# A nanobody interface with acyl-CoA-binding protein

Target, acyl-CoA-binding protein: MSDLKTQFDEAVNYIQTAEGDFKPSNELKLEFYALYKQATEGDVSGKKPGMLDVVGRAKYNAWEEKKGMSSEDAMQKYIDKLESLKQG

Starting nanobody, numbered sequentially along the chain: QVQLQESGGGLVQPGGSLRLSCAASGLTFSDYYASWYRQAPGKERELVATTDPGGSSTQYADSVKGRFTISRDNAKNTVSLQMNSLKPEDTAVYYCNLNDYRNPSDSGYWGQGTQVTVSS

In silico complex, binder last:
Amino acid sequence: MSDLKTQFDEAVNYIQTAEGDFKPSNELKLEFYALYKQATEGDVSGKKPGMLDVVGRAKYNAWEEKKGMSSEDAMQKYIDKLESLKQG
Amino acid sequence: QVQLQESGGGLVQPGGSLRLSCAASGLTFSDYYASWYRQAPGKERELVATTDPGGSSTQYADSVKGRFTISRDNAKNTVSLQMNSLKPEDTAVYYCNLNDYRNPSDSGYWGQGTQVTVSS
């Protein structure tokens, strides 16, 4: 069985290097971001960005929605989401 | 390697104009929201202007509306800030920022900054 952390790191590298034909929607990008932050940093923290910072606020809100999810569950959901997109 | 390089800062008298430019490399520039921030000594960095990836939607801090214009050229990977009717309170280091929804940094990529000084 592959190490969960190794699989997660590989999935993150794939998403963050944004290769060629992979063009997720903004909502999907936010889902990957939120799962990444929950997996690596835990529950949402820091000051909520101001209203003009559209991307920053969306990131904060998406991360906040994952509050309470374990690191391992977030890693698994990240991996599963990527695999679902490769098959679709 | 992501690199952002600001230029165009300098010393200008009140009422004058400057045009800042930010050149980006190492990324797909057209995927990113582009923004200008500024930070005066002893103050927190504040967002001044922002534009969406297509350049069709722009927003400004109230303190600069009507005087500053953000624009981008996706063919040249640049974002610019035209600053007119400059005031002493516009004195700050101005930073270029690019952010995308999937970027793991909460605030995205930053340039090193360019100084704008408005003084008689």

All structures and binding outcomes described here were computed, and none was measured.

## The CDR3 backbone at target Lys59

Once N103H was introduced into the binder's CDR3 loop, it was predicted to bind the target much as before. Asn103 had hydrogen-bonded to target Lys59 through its backbone, and His103 did the same. A main-chain bond can survive a side-chain swap, which probably explained the tolerance. The starting design remained the parent sequence.

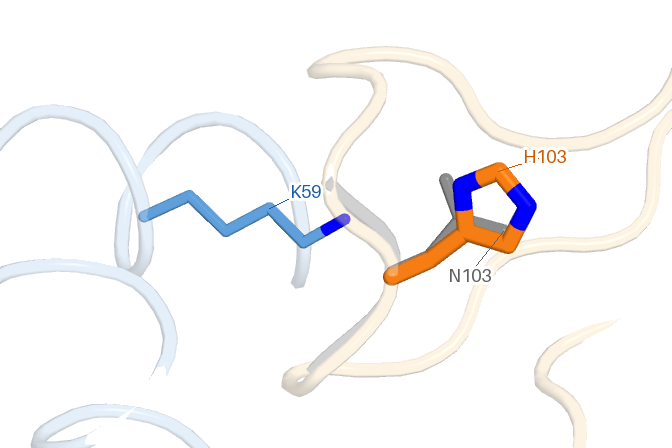
N103H beside target Lys59, with the old side chain in gray, the new one in orange and target residues in blue. Only one of the repeated predictions is pictured each time, with dashes for its possible hydrogen bonds; the text counts only contacts that most of the models share.

N99Y/D100E likely disfavored complex formation. In the parent sequence, Asn99 lay against target Val55 and hydrogen-bonded to Lys59, while Asp100 formed a salt bridge with target Lys29 and a backbone bond to Lys59. The design could not be placed reliably on the target. Both replacements were larger and may have crowded the loop, but their effects were not separable. Neither was kept.

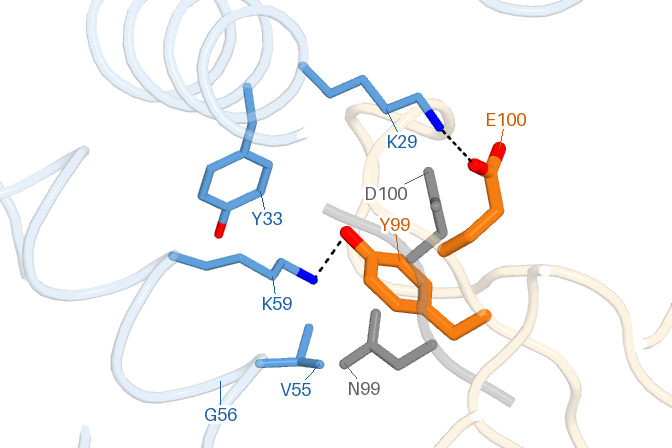
N99Y/D100E with target Lys29, Tyr33, Val55, Gly56 and Lys59.

## The side chains facing target Tyr36 and Leu30

P104L, when modeled, appeared to enhance binding. Leu104 rested against target Gln16 and Tyr36, as proline had. Nearby, binder Arg102 gained a backbone bond to Gln16 but lost its bond to the target Ile15 backbone and its packing against Lys29, and the Asp100 salt bridge disappeared. Leucine may have covered the aromatic surface better, or removing the proline ring may have let the loop resettle. This design became the parent sequence.

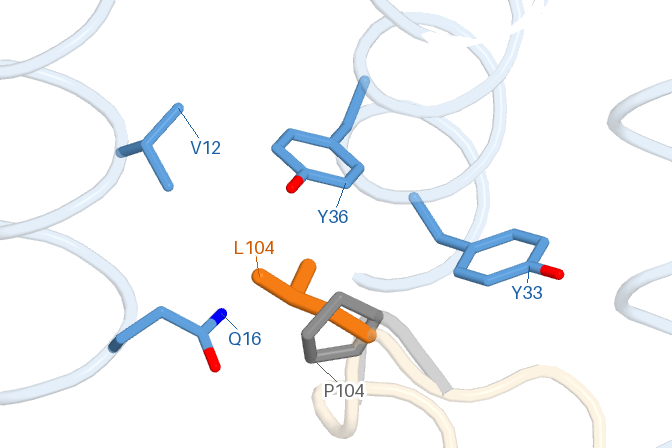
P104L with target Val12, Gln16, Tyr33 and Tyr36.

Carrying D100Y/Y101A, the nanobody was probably a far weaker binder than the parent sequence. Tyr101 had nestled among target Asn26, Lys29, Leu30, Val55 and Ala58, and Asp100 had supplied a backbone bond to Lys59. No dependable binding geometry emerged. Losing the ring's broad contact was a plausible cause, although the added bulk at position 100 could also have contributed. The pair was discarded.

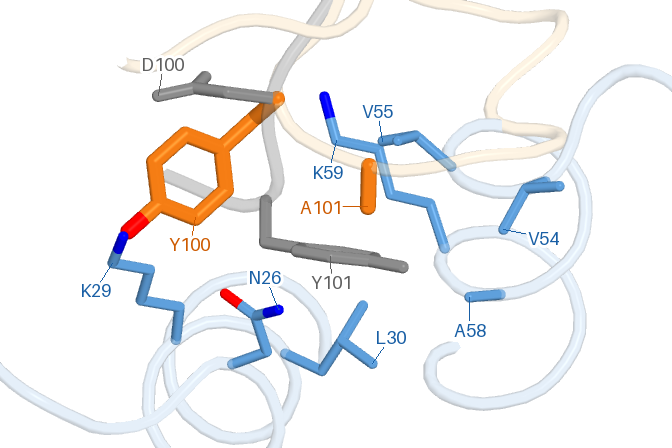
D100Y/Y101A laid onto the parent's pose, with target Asn26, Lys29, Leu30, Val54, Val55, Ala58 and Lys59.

Per the model, Y101L probably impaired recognition of the target. Leucine retained tyrosine's contacts with target Asn26, Lys29, Leu30 and Val55 but no longer reached Ala58. The return of the salt bridge between binder Asp100 and Lys29 did not compensate. In this background, the shorter hydrophobic side chain seemed to fill the site less well, and tyrosine stayed.

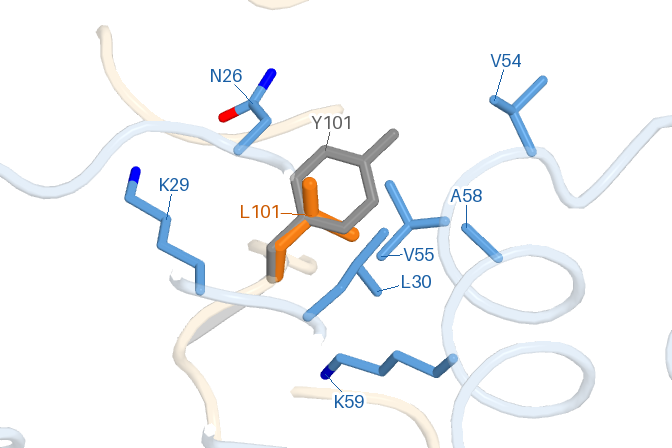
Y101L with target Asn26, Lys29, Leu30, Val54, Val55, Ala58 and Lys59.

## The middle of CDR3

With N103L, the binder likely ranked alongside the parent sequence. Leucine preserved asparagine's backbone bond to target Lys59. Binder Asp100 regained its salt bridge to target Lys29, and Arg102 packed against that lysine without the earlier close approach of like charges. These favorable-looking shifts brought no predicted benefit, and the change was not retained.

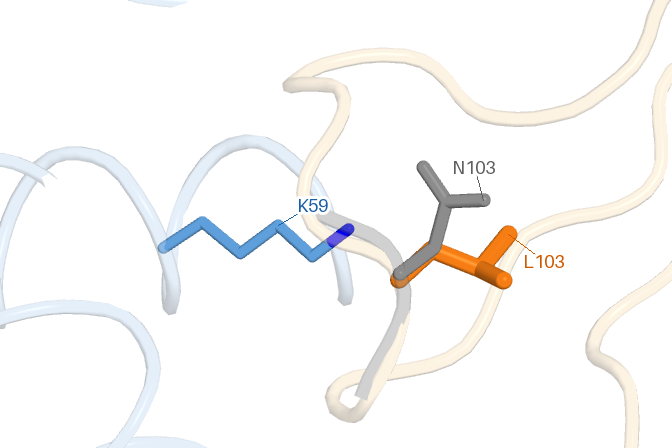
N103L beside target Lys59.

Once Y101S/L104N was in place, the binder was expected to hold the target more loosely. Of tyrosine's partners on the target, Ser101 touched only Leu30, while Asn104 kept Tyr36 but lost Gln16. The backbone bonds from binder Arg102 to Gln16 and from Asn103 to Lys59 also vanished, although Arg102 gained packing against Lys29. The polar replacements apparently buried less surface and loosened the loop between them. Both were dropped.

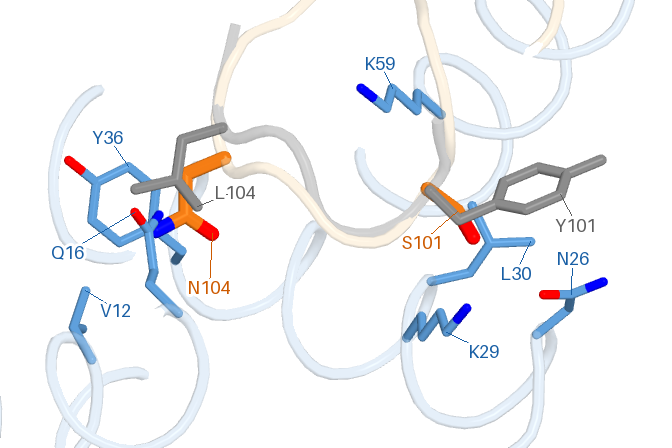
Y101S/L104N with target Val12, Gln16, Asn26, Lys29, Leu30, Tyr36 and Lys59.

N103P likely left complex formation unaffected. Pro103 maintained asparagine's backbone bond to target Lys59, and the like-charge encounter between binder Arg102 and target Lys29 eased. Proline has no backbone NH, so its tolerance suggested that this position worked through its carbonyl oxygen, a natural acceptor for lysine. The parent sequence stood.

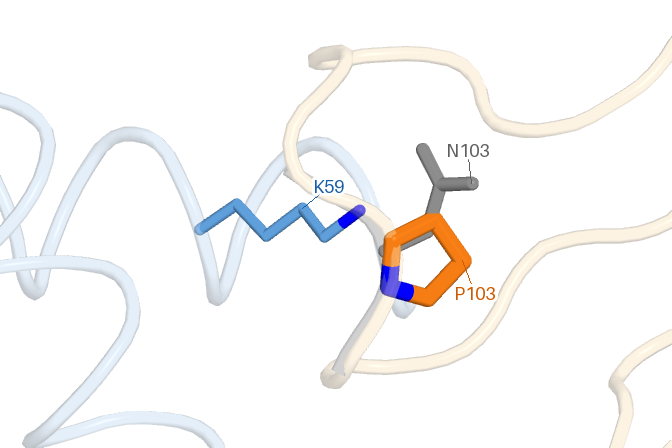
N103P beside target Lys59.

The modeled pair Y101N/L104T appeared to impair binding severely. It removed both the ring lying against target Leu30 and Val55 and the leucine against Gln16 and Tyr36, and the resulting complex was too uncertain for new contacts to be assigned. Smaller polar residues again seemed poor substitutes, though neither could be blamed alone. The design was set aside.

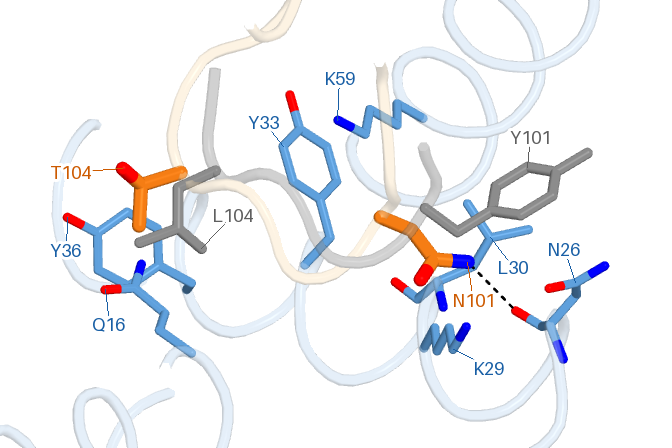
Y101N/L104T with target Gln16, Asn26, Lys29, Leu30, Tyr33, Tyr36 and Lys59.

## The surface around target Lys29 and Val55

Carrying D100N, the nanobody was probably a stronger binder than the parent sequence. Asparagine kept the backbone bond to target Lys59, and Asp100 had no salt bridge to lose in this parent. Binder Arg102 recovered its bond to the target Ile15 backbone and no longer set its charge close to Lys29, while binder Tyr33 lost contact with target Val54. A neutral amide of similar size may have avoided the cost of holding an unpaired charge at the interface. The change was carried forward with P104L.

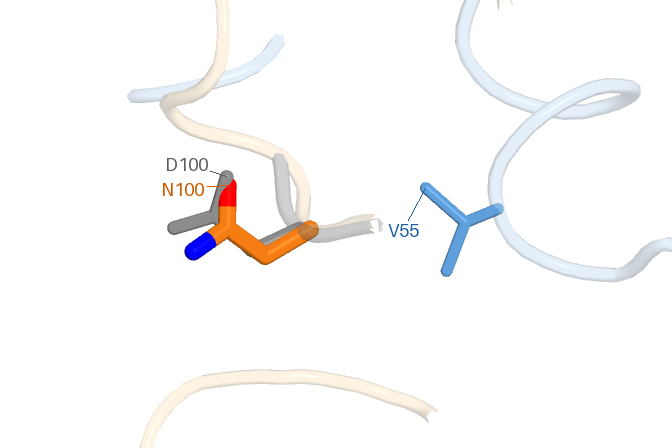
D100N beside target Val55.

Per the model, Y101W probably caused a large loss of recognition. Tyrosine had fitted between target Asn26, Lys29, Leu30, Val55 and Ala58, whereas the tryptophan design found no well-defined position on the target. Aromatic character alone was apparently insufficient, and the fused rings may have been too wide. Tyrosine was retained.

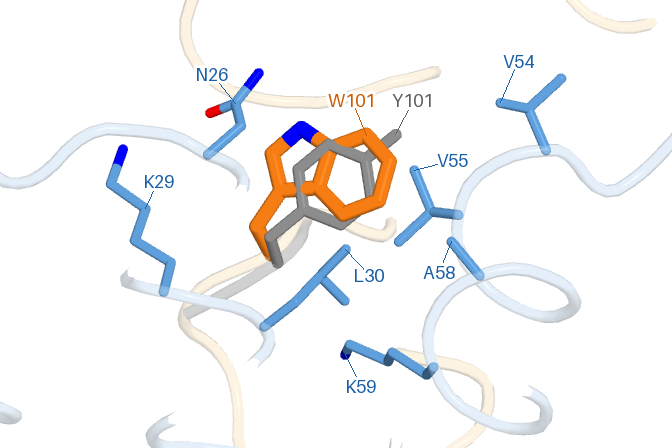
Y101W with target Asn26, Lys29, Leu30, Val54, Val55, Ala58 and Lys59.

With Y101L/R102L, the binder likely ranked below the parent sequence. Leu101 again fell short of target Ala58. Arg102 had packed against target Gln16 and hydrogen-bonded to the backbone of Ile15, Gln16 and Ala18. Leu102 instead leaned on Ile15 and Lys29, keeping the bond from its own backbone to Gln16. Binder Asn103 gained a hydrogen bond to Lys59. The loss resembled that of Y101L alone, so it said little about Leu102. Neither change was kept.

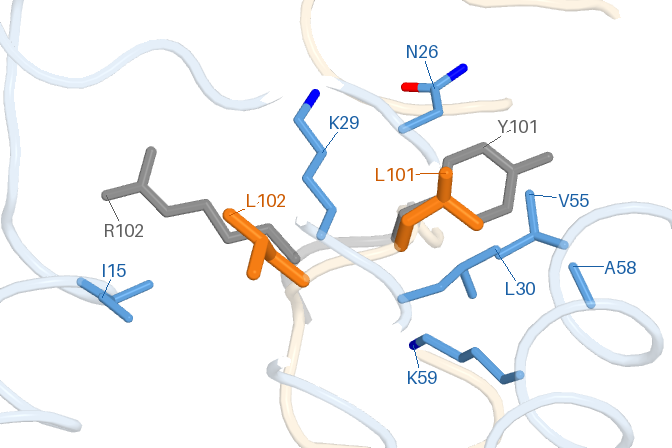
Y101L/R102L with target Ile15, Asn26, Lys29, Leu30, Val55, Ala58 and Lys59.

Once N103L was added to the parent sequence containing Asn100, predicted binding stayed about the same. The backbone bond to target Lys59 persisted, and binder Tyr33 touched target Val54 again. Side-chain identity at position 103 still seemed to matter little, and asparagine remained.

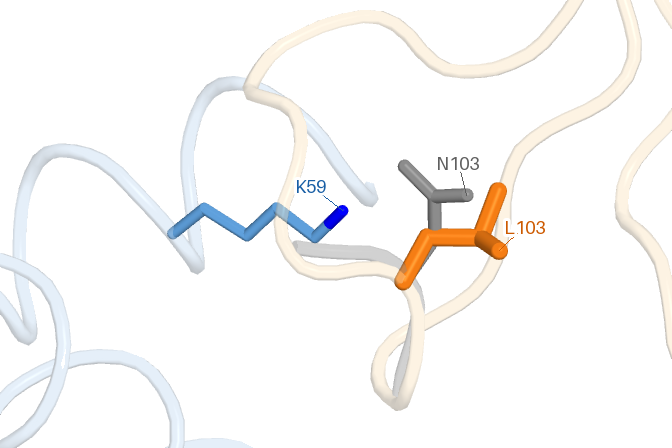
N103L beside target Lys59 in the Asn100 background.

Y101W/S105H likely disfavored complex formation strongly. In the parent sequence, Tyr101 occupied the site beside target Leu30, and the Ser105 backbone bonded to target Lys59. The new contacts could not be modeled with confidence. Because Y101W alone had produced a similarly large predicted loss, the effect of His105 remained unknown. The pair was not adopted.

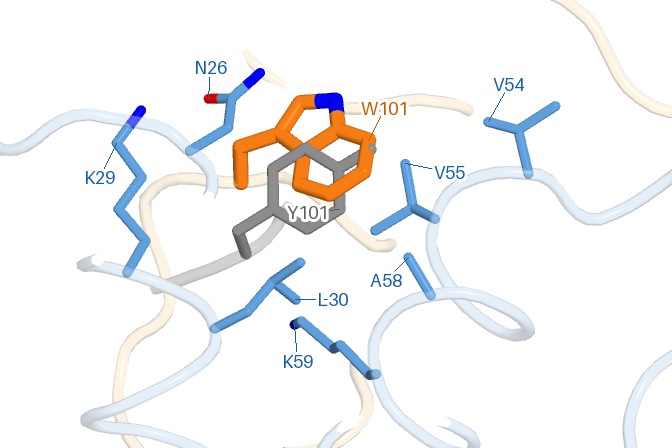
The Y101W change with target Asn26, Lys29, Leu30, Val54, Val55, Ala58 and Lys59.

## The contacts at target Ile15, Lys37 and Val55

R102L/D106A, as modeled, appeared to enhance binding. Leu102 gave up arginine's bonds to the target backbone for packing against target Ile15 and Lys29, while its own backbone still bonded to Gln16. Asp106 had formed a hydrogen bond with target Tyr33 and a salt bridge with Lys37, but alanine only grazed that surface. Leucine plausibly suited the nonpolar parts of Ile15 and Lys29, and the aspartate's bonds may not have repaid the cost of shedding water. Neither change was tested alone, so the gain belonged to the pair, and both entered the parent sequence.

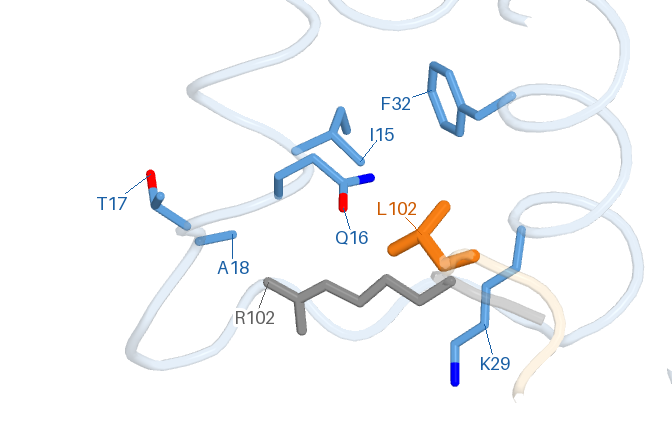
The R102L change with target Ile15, Gln16, Thr17, Ala18, Lys29 and Phe32.

Carrying N99Y, the nanobody was probably a much weaker binder than the parent sequence. The compact Asn99 had both touched target Val55 and hydrogen-bonded to Lys59, and with tyrosine no credible pose was obtained. This suggested that a bulky ring could not fill the same role, consistent with the earlier N99Y/D100E result. Asparagine stayed.

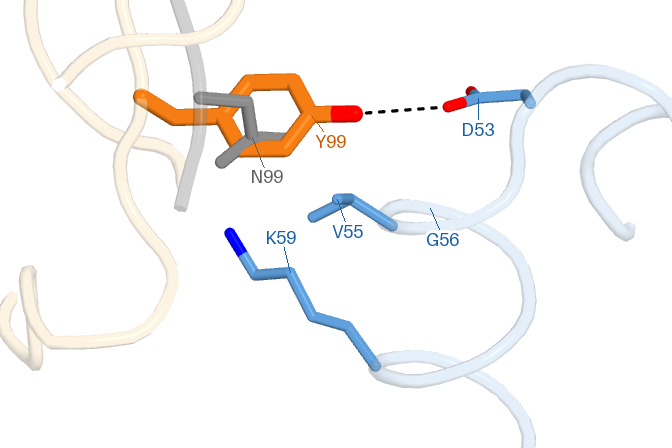
N99Y with target Asp53, Val55, Gly56 and Lys59.

Per the model, Y101L probably left recognition intact in this background. Leucine kept contact with target Asn26, Lys29 and Leu30 but lost Val55 and Ala58. The contacts did not explain why a previously costly change was now tolerated, though the rest of the loop may have provided more support. Tyr101 was kept.

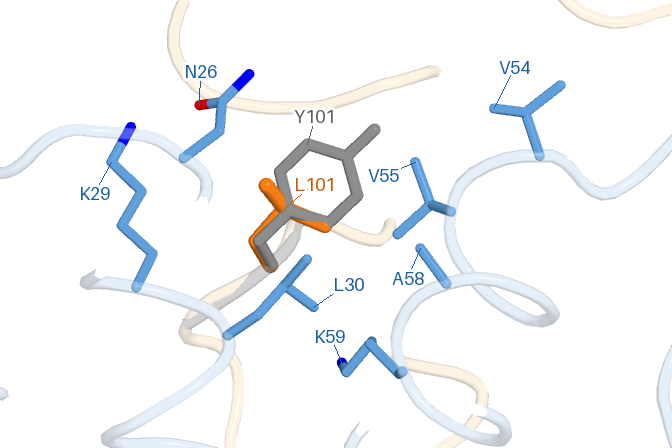
Y101L in the Leu102/Ala106 background, with target Asn26, Lys29, Leu30, Val54, Val55, Ala58 and Lys59.

## The whole interface

The best design carried D100N/R102L/P104L/D106A and was predicted to bind far better than the starting nanobody, with a confidently modeled interface.

Its sequence: QVQLQESGGGLVQPGGSLRLSCAASGLTFSDYYASWYRQAPGKERELVATTDPGGSSTQYADSVKGRFTISRDNAKNTVSLQMNSLKPEDTAVYYCNLNNYLNLSASGYWGQGTQVTVSS

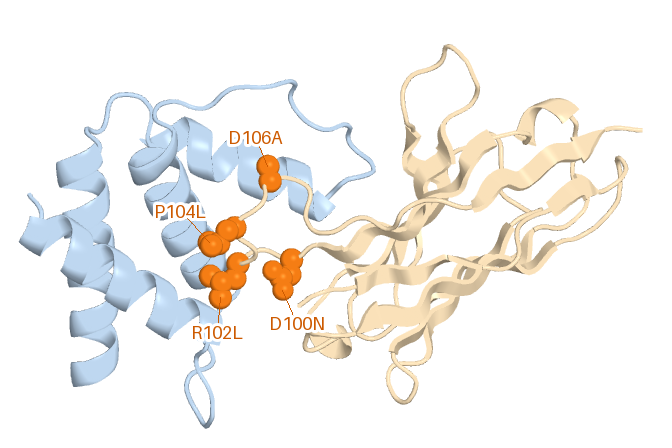
The whole final complex, with the target in pale blue, the binder in pale orange and the side chains that differ from the start as orange spheres.

The predictions favored a CDR3 that combined hydrophobic packing with hydrogen bonds to target Lys59. Those bonds came from Asn99 and the backbones of binder residues 100, 103 and 105. Compact, neutral asparagine was preferred at 99 and 100, while position 103 accepted asparagine, histidine, leucine or proline.

Packing was best served by Tyr101 against target Asn26, Lys29, Leu30, Val55 and Ala58, and by Leu104 against Gln16 and Tyr36. Leu102, against Ile15 and Lys29, was favored together with a small, neutral Ala106. Outside CDR3, binder Tyr33 met target Val55, binder Leu47 and Gln59 met target Leu52, and binder Glu44 paired with target Lys47, though none of these positions was varied.

The predictions argued against tyrosine at 99, tryptophan at 101, and small polar residues at 101 and 104 together. Leucine at 101 was at best neutral. Despite the target's lysines, the favored loop needed no salt bridges, relying on well-fitted neutral side chains and backbone hydrogen bonds.